User: How can a nanobody grip a surface that mixes exposed backbone, polar side chains and hydrophobic patches, where water competes for every hydrogen bond? The target is a rhodanese-related sulfurtransferase from Anaerosporobacter.

Target: MTFYGIKYNRMVGDIMCFETISAKALNTYMQSSSYILIDLRDYADYRRGHIPTARSIPYDDLMNNINQLDKGKKYILYCDRGSMSMLMSKELCTLGYSVINIYGGIHAYRGVLER

Starting nanobody: QVQLQESGGGLVQAGGSLRLSCAVSGSIFRVYNMGWYRQAPGKQREFVASISDSGNTNYRDSVKGRFTISRDNAKNTVYLQMNSLKPEDTAVYYCNALVTLRSEGPVYRFYWGQGTQVTVSS

This is the structural model for those sequences.
Amino acid sequence: MTFYGIKYNRMVGDIMCFETISAKALNTYMQSSSYILIDLRDYADYRRGHIPTARSIPYDDLMNNINQLDKGKKYILYCDRGSMSMLMSKELCTLGYSVINIYGGIHAYRGVLER
Amino acid sequence: QVQLQESGGGLVQAGGSLRLSCAVSGSIFRVYNMGWYRQAPGKQREFVASISDSGNTNYRDSVKGRFTISRDNAKNTVYLQMNSLKPEDTAVYYCNALVTLRSEGPVYRFYWGQGTQVTVSS
Repeated sequence: MTFYGIKYNRMVGDIMCFETISAKALNTYMQSSSYILIDLRDYADYRRGHIPTARSIPYDDLMNNINQLDKGKKYILYCDRGSMSMLMSKELCTLGYSVINIYGGIHAYRGVLER
Repeated sequence: QVQLQESGGGLVQAGGSLRLSCAVSGSIFRVYNMGWYRQAPGKQREFVASISDSGNTNYRDSVKGRFTISRDNAKNTVYLQMNSLKPEDTAVYYCNALVTLRSEGPVYRFYWGQGTQVTVSS
């Protein structure tokens, strides 16, 4: 047990407890389950164009209120290039949230954006 | 714009009970998660309890079984029933809510109340 569950915080940090998907796979995931898509960029970037259906919750706002998401929901997170969403995914996953990260963020997304 | 107003704090003896309330008002389209945080002097603000718009709750381990969070969606109000209070529960309690505004679409904002003092004496 210690080998698989040891250093629970370190194991979660070293072993990703969240899935990372390509931007190409996003539509398949959104169609297969009731995922909530979160755009972690600032509000100005969100308004200039965001992935369809995304909710705007900037990284710092969410991090300062990290226990305020509904644990009964499933989330997909993205930022500009994927690094901030990876960090947030780790924090949320550690708290027991069901989360998925988009590799490469919105810059890897090839579909039509909403405003 | 959006205001959160806490009430129900005060001085109580150990083992006693208090009920906190927090009403959310303003130009709100929808209130999502609501919750309570607390901050004792010289310490970091810490999570106490939250309740989603679906009714899912979460509690800090040290208050589980003693505190109960509930909400009244018609009034956009969250409550914290605090039973079996201990001196270590002494803190300023802050209400927090995740909301969307009528004018902003799916832009989610967190708002904080100003806090209400809870003091538990031995």

Reply: It has to replace that water with suitable partners. At the start, its CDR3 loop pairs with the backbone of target Ser56, while CDR2 hydrogen-bonds to target Asp70. All structures and outcomes here are computed, not measured. Numbering is sequential along each chain, mutations are always the binder's, and the parent is the best design so far.

User: What does Pro106Val do?

Reply: It is predicted to impair binding. In CDR3, valine gains contact with target Tyr46 but loses proline's backbone hydrogen bond to Ser56, apparently a poor trade.

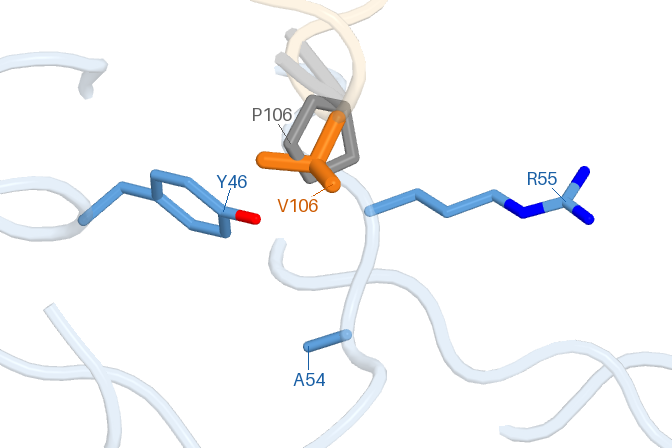
Pro106Val is shown with the old side chain gray, the new one orange, and target Tyr46, Ala54 and Arg55 blue. Throughout, dashed lines are the polar contacts of just the one model drawn; the text follows the consensus of the predictions, so the two can differ.

User: And Asp53Tyr+Pro106Ser?

Reply: This design comes out behind in the prediction. Tyrosine removes a negative CDR2 charge near target Asp70 but finds no lasting partner. Serine keeps the bond to target Ser56, while binder Val107 loses target Tyr46. Neither mutation can be blamed separately.

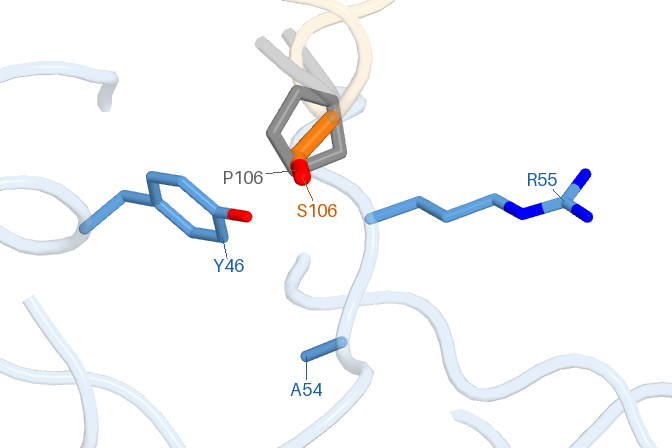
Pro106Ser appears with target Tyr46, Ala54 and Arg55.

User: What about Pro106Leu?

Reply: It is predicted to improve binding and becomes the parent. Leucine keeps the backbone bond and rests against target Thr53 and Arg55, probably reaching surface that the smaller residues cover less well. Binder Phe110 also gains contact with target Ile57.

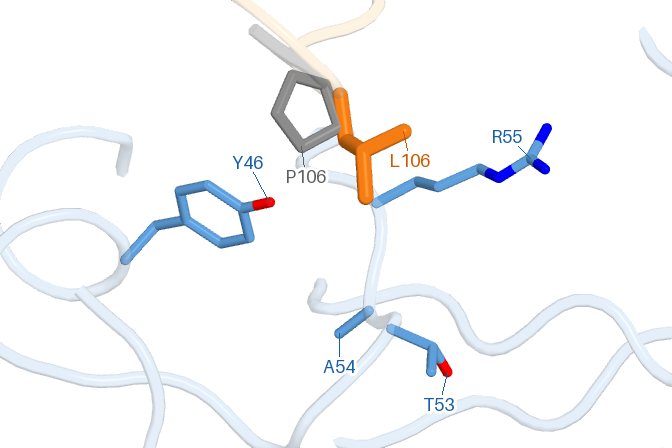
Pro106Leu appears with target Tyr46, Thr53, Ala54 and Arg55.

User: How does Met34Gln+Tyr108Trp fare?

Reply: It comes out ahead in the prediction, and both mutations carry forward. In CDR3, tryptophan gives up tyrosine's hydrogen bond to target Arg55 but still lies against Arg55 and Ile57, adding Ile36 and Leu69. Binder Trp112 gains a hydrogen bond to target Asn65. CDR1 position 34 only grazes target Gln68 either way, so broader hydrophobic cover is the likelier cause, though it is not isolated.

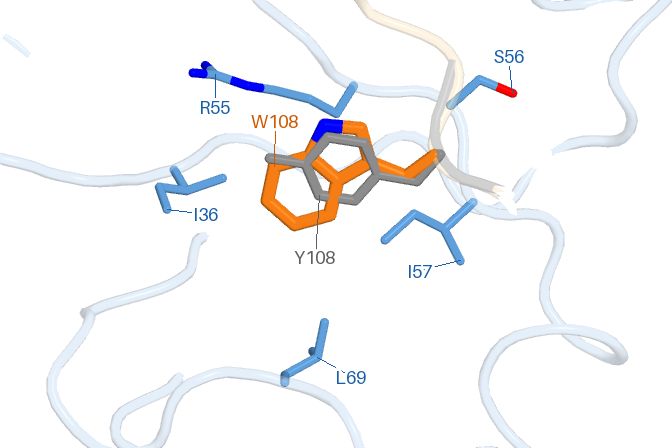
Tyr108Trp is drawn among target Ile36, Arg55, Ser56, Ile57 and Leu69.

User: What happens with Asn33Lys+Trp108Phe?

Reply: The pair is predicted to impair binding greatly. In the parent, CDR1 Asn33 bonds to the backbone of target Leu69, and Trp108 covers the hydrophobic patch. The mutant cannot be placed reliably, so its contacts offer no explanation.

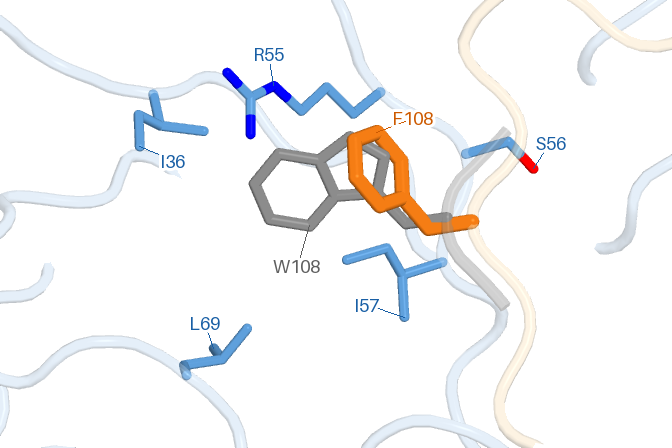
Trp108Phe is shown with target Ile36, Arg55, Ile57 and Leu69.

User: And Asn33Trp+Asn96Tyr?

Reply: This falls far behind in the prediction. Both asparagines make hydrogen bonds in the parent, with CDR3 Asn96 engaging target Asn65 and Gln68. Bulky rings may not fit this polar region, but there is no dependable model of the new complex to confirm that.

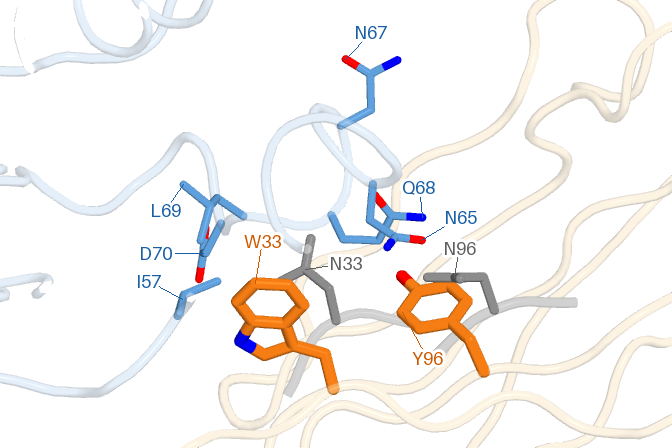
Asn33Trp+Asn96Tyr appears with target Asn65, Gln68, Leu69 and Asp70.

User: What does Leu106Pro+Val107Thr do?

Reply: It is predicted to impair binding severely. Position 106 still touches target Arg55 but loses its backbone bond to Ser56. Threonine keeps valine's contacts with target Tyr43 and Ser56, although it is more polar. Binder Asn33 and Asn58 lose packing against target Leu69 and Lys71, respectively, suggesting a wider disturbance.

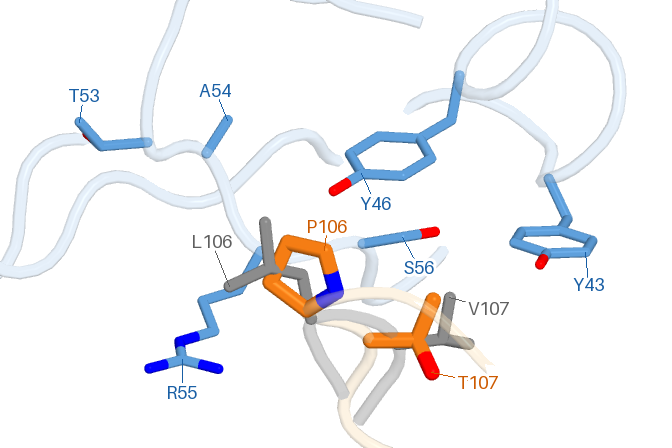
Leu106Pro+Val107Thr is drawn with target Tyr43, Thr53, Arg55 and Ser56.

User: How about Leu106Pro+Trp108Tyr?

Reply: It comes out far behind in the prediction. Both backbone bonds to target Ser56 survive, and tyrosine regains its hydrogen bond to Arg55. However, leucine's contact with target Arg55 and tryptophan's with Ile36 and Leu69 disappear, which suggests that this packing outweighs the recovered bond.

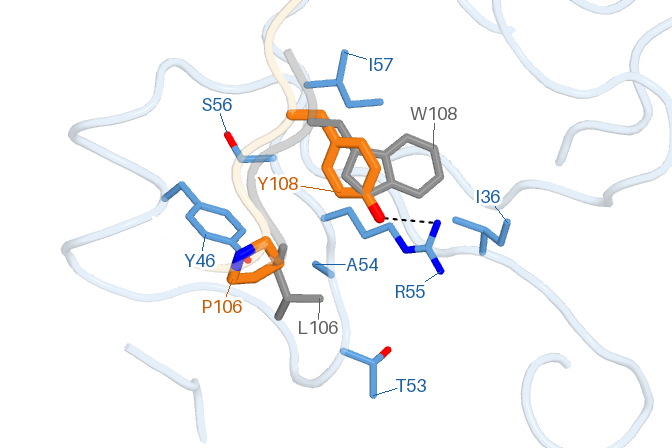
Leu106Pro+Trp108Tyr appears with target Ile36, Arg55, Ser56 and Ile57.

User: What comes of Thr100Ser+Arg102Val?

Reply: The design is predicted to improve binding and becomes the parent. Neither CDR3 position holds a steady contact before or after. Binder Ser50 and Asn58 gain hydrogen bonds to target Asn67, so the effect may be indirect.

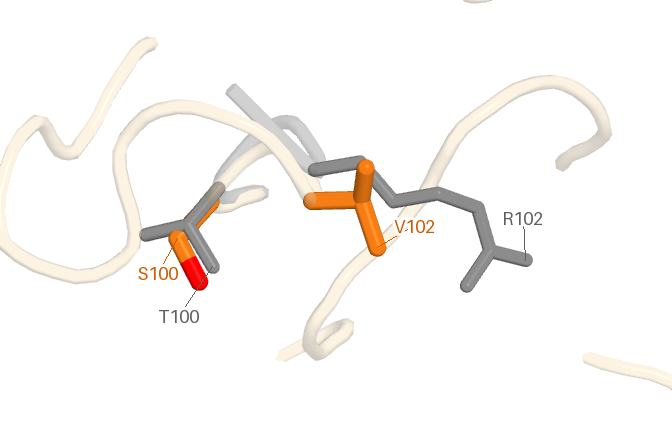
Thr100Ser+Arg102Val is shown with no target residue near enough to draw.

User: And Gly105Pro?

Reply: It comes out ahead in the prediction and is kept. Neither residue consistently touches the target, but neighbouring binder Glu104 now rests against target Tyr43. Proline restricts the backbone and may steady a useful CDR3 shape.

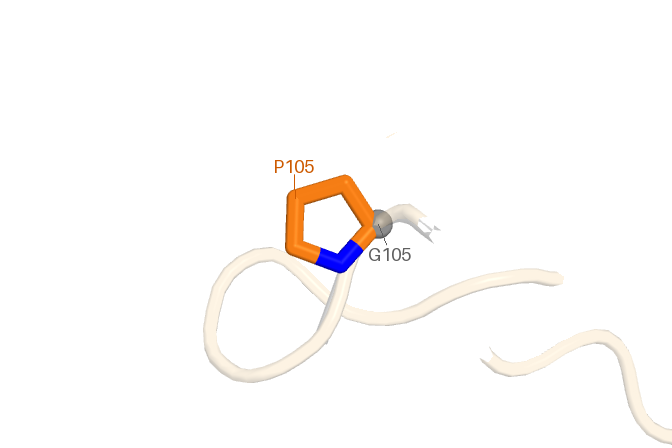
Gly105Pro is shown with no target residue in drawing range.

User: What does Leu106Pro do alone?

Reply: It is predicted to impair binding sharply. Contacts with target Thr53 and Arg55 and the backbone bond to Ser56 give way to a faint brush with Tyr46. This isolates leucine's value in this parent, though consecutive prolines may also distort the loop.

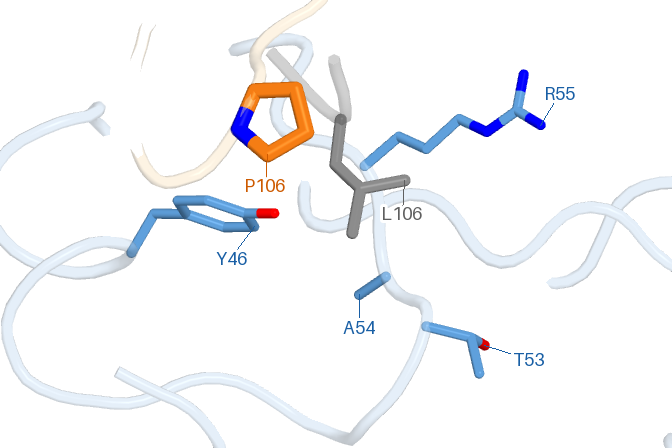
Leu106Pro appears with target Tyr46, Thr53, Ala54 and Arg55.

User: How does Asn33Thr+Arg109Asn compare?

Reply: It comes out about level in the prediction, so the parent stays. Threonine bonds to the target backbone at Gln68 instead of Leu69 and Asp70. CDR3 position 109 loses its hydrogen bonds to target Ser56 and its contact with Pro58, while binder Ser54 gains a bond to target Lys73. These changes may offset one another.

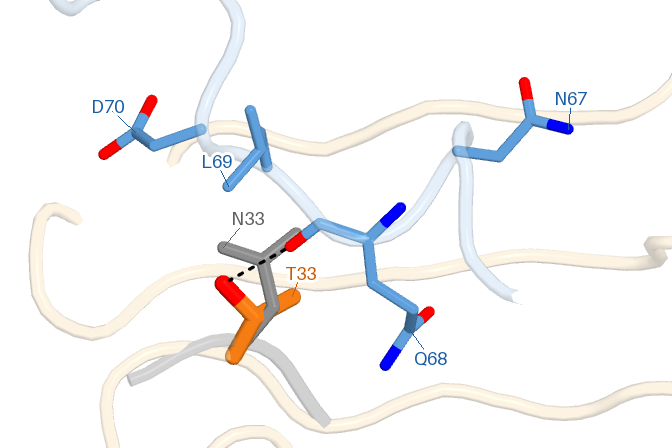
Asn33Thr is drawn with target Asn67, Gln68, Leu69 and Asp70.

User: What about Leu106Pro+Trp108Phe?

Reply: The prediction puts it far behind. Proline holds none of leucine's contacts, and phenylalanine keeps only target Arg55, losing Ile36 and Ile57. Both positions lose their backbone bonds to target Ser56, so the loop's pairing seems to come apart.

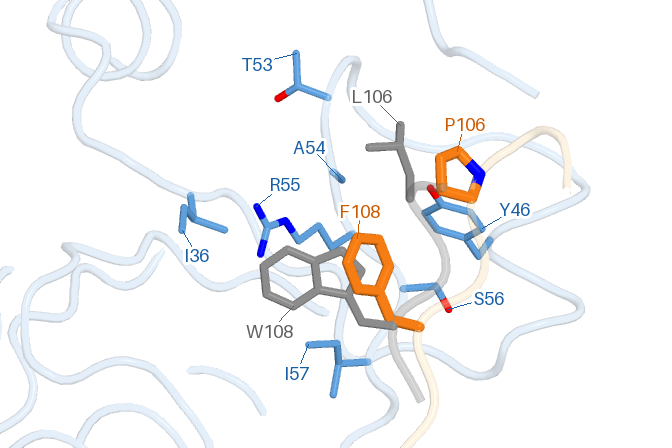
Leu106Pro+Trp108Phe appears with target Ile36, Thr53, Arg55, Ser56 and Ile57.

User: And Leu98Gln+Phe110Asn?

Reply: These CDR3 mutations are predicted to impair binding greatly. In the parent, Leu98 only skims the target, whereas Phe110 lies against target Asp61, Leu62, Asn65 and Gln68. A small amide probably cannot replace that ring, but the mutant's placement is uncertain and either mutation could contribute.

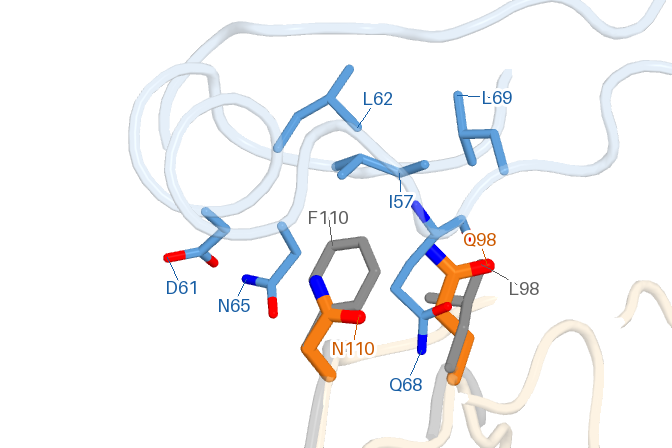
Leu98Gln+Phe110Asn is laid onto the parent's pose beside target Asp61, Leu62, Asn65 and Gln68.

User: What does Asn58Asp+Arg109Lys change?

Reply: Predicted binding is essentially unchanged, and neither mutation is kept. In CDR2, aspartate trades a hydrogen bond to target Asn67 for a salt bridge with Lys71, while the new lysine loses arginine's contacts with target Ser56 and Pro58. The charge pairing may merely balance the losses.

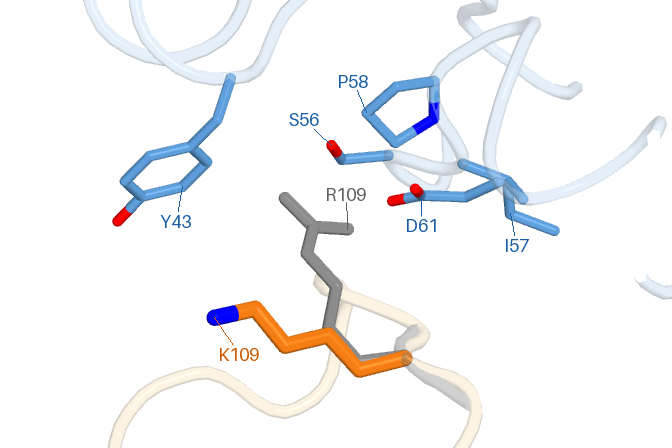
Arg109Lys is shown with target Tyr43, Ser56, Pro58 and Asp61.

User: How does Asn33Arg fare?

Reply: It comes out behind in the prediction. Arginine still touches target Gln68 and Leu69 but loses asparagine's hydrogen bonds to the backbone of Leu69 and Asp70. A short polar side chain seems better placed to reach those groups.

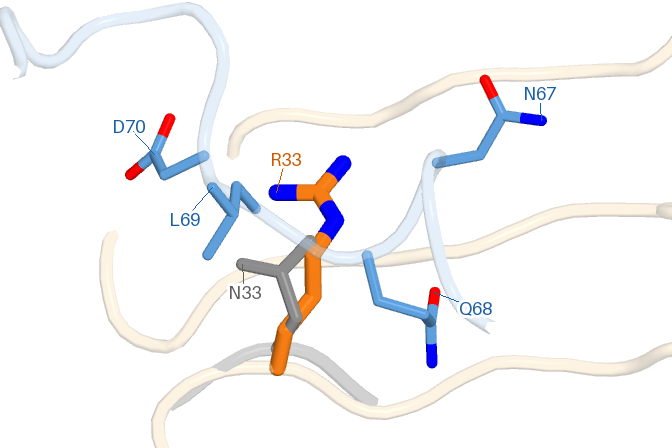
Asn33Arg appears with target Asn67, Gln68, Leu69 and Asp70.

User: And Ser50Gln+Trp108Tyr?

Reply: The pair is predicted to impair binding. In CDR2, glutamine touches target Gln68 but loses serine's bond to the backbone of Asn67. Tyrosine adds hydrogen bonds to target Tyr43 and Arg55 but no longer reaches Ile36. Either loss could outweigh the gains.

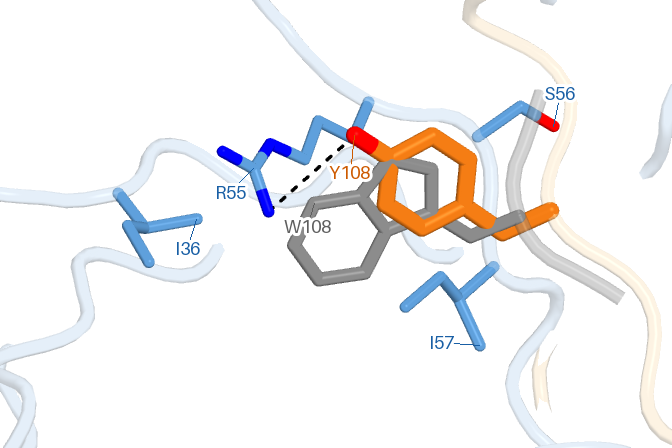
Trp108Tyr is drawn with target Ile36, Arg55, Ser56 and Ile57.

User: Which design is best overall?

Reply: The one carrying Met34Gln+Thr100Ser+Arg102Val+Gly105Pro+Pro106Leu+Tyr108Trp. It comes out far ahead of the start in the prediction, with a confidently modelled interface.

Its sequence: QVQLQESGGGLVQAGGSLRLSCAVSGSIFRVYNQGWYRQAPGKQREFVASISDSGNTNYRDSVKGRFTISRDNAKNTVYLQMNSLKPEDTAVYYCNALVSLVSEPLVWRFYWGQGTQVTVSS

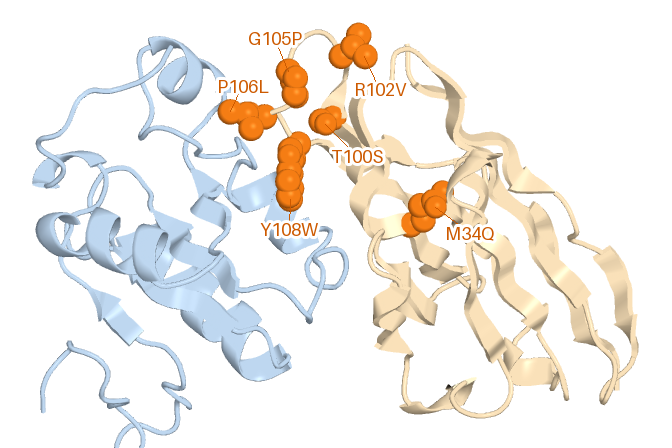
The final complex shows the target pale blue, the binder pale orange, and side chains that differ from the start as orange spheres.

User: So what does this target want from a binder?

Reply: The predictions favor a CDR3 that pairs with the backbone of target Ser56 and surrounds it with hydrophobic side chains. Binder Leu106 covers target Thr53 and Arg55, binder Val107 meets target Tyr43, and binder Trp108 reaches target Ile36 and Ile57. Binder Phe110 supplies a ring against target Leu62 and its neighbours, and binder Pro105 may support the loop. The evidence for positions 107, 108 and 110 comes only from paired mutations.

Along target Asn65 to Lys71, they favor short hydrogen-bonding side chains, such as binder Asn33, Ser50 and Asn96. Binder positions 58 and 109 appear more tolerant. The predictions argue against long or bulky residues at 33, 50 and 96, proline or valine at 106, smaller rings at 108, and polar replacements at 98 and 110 together.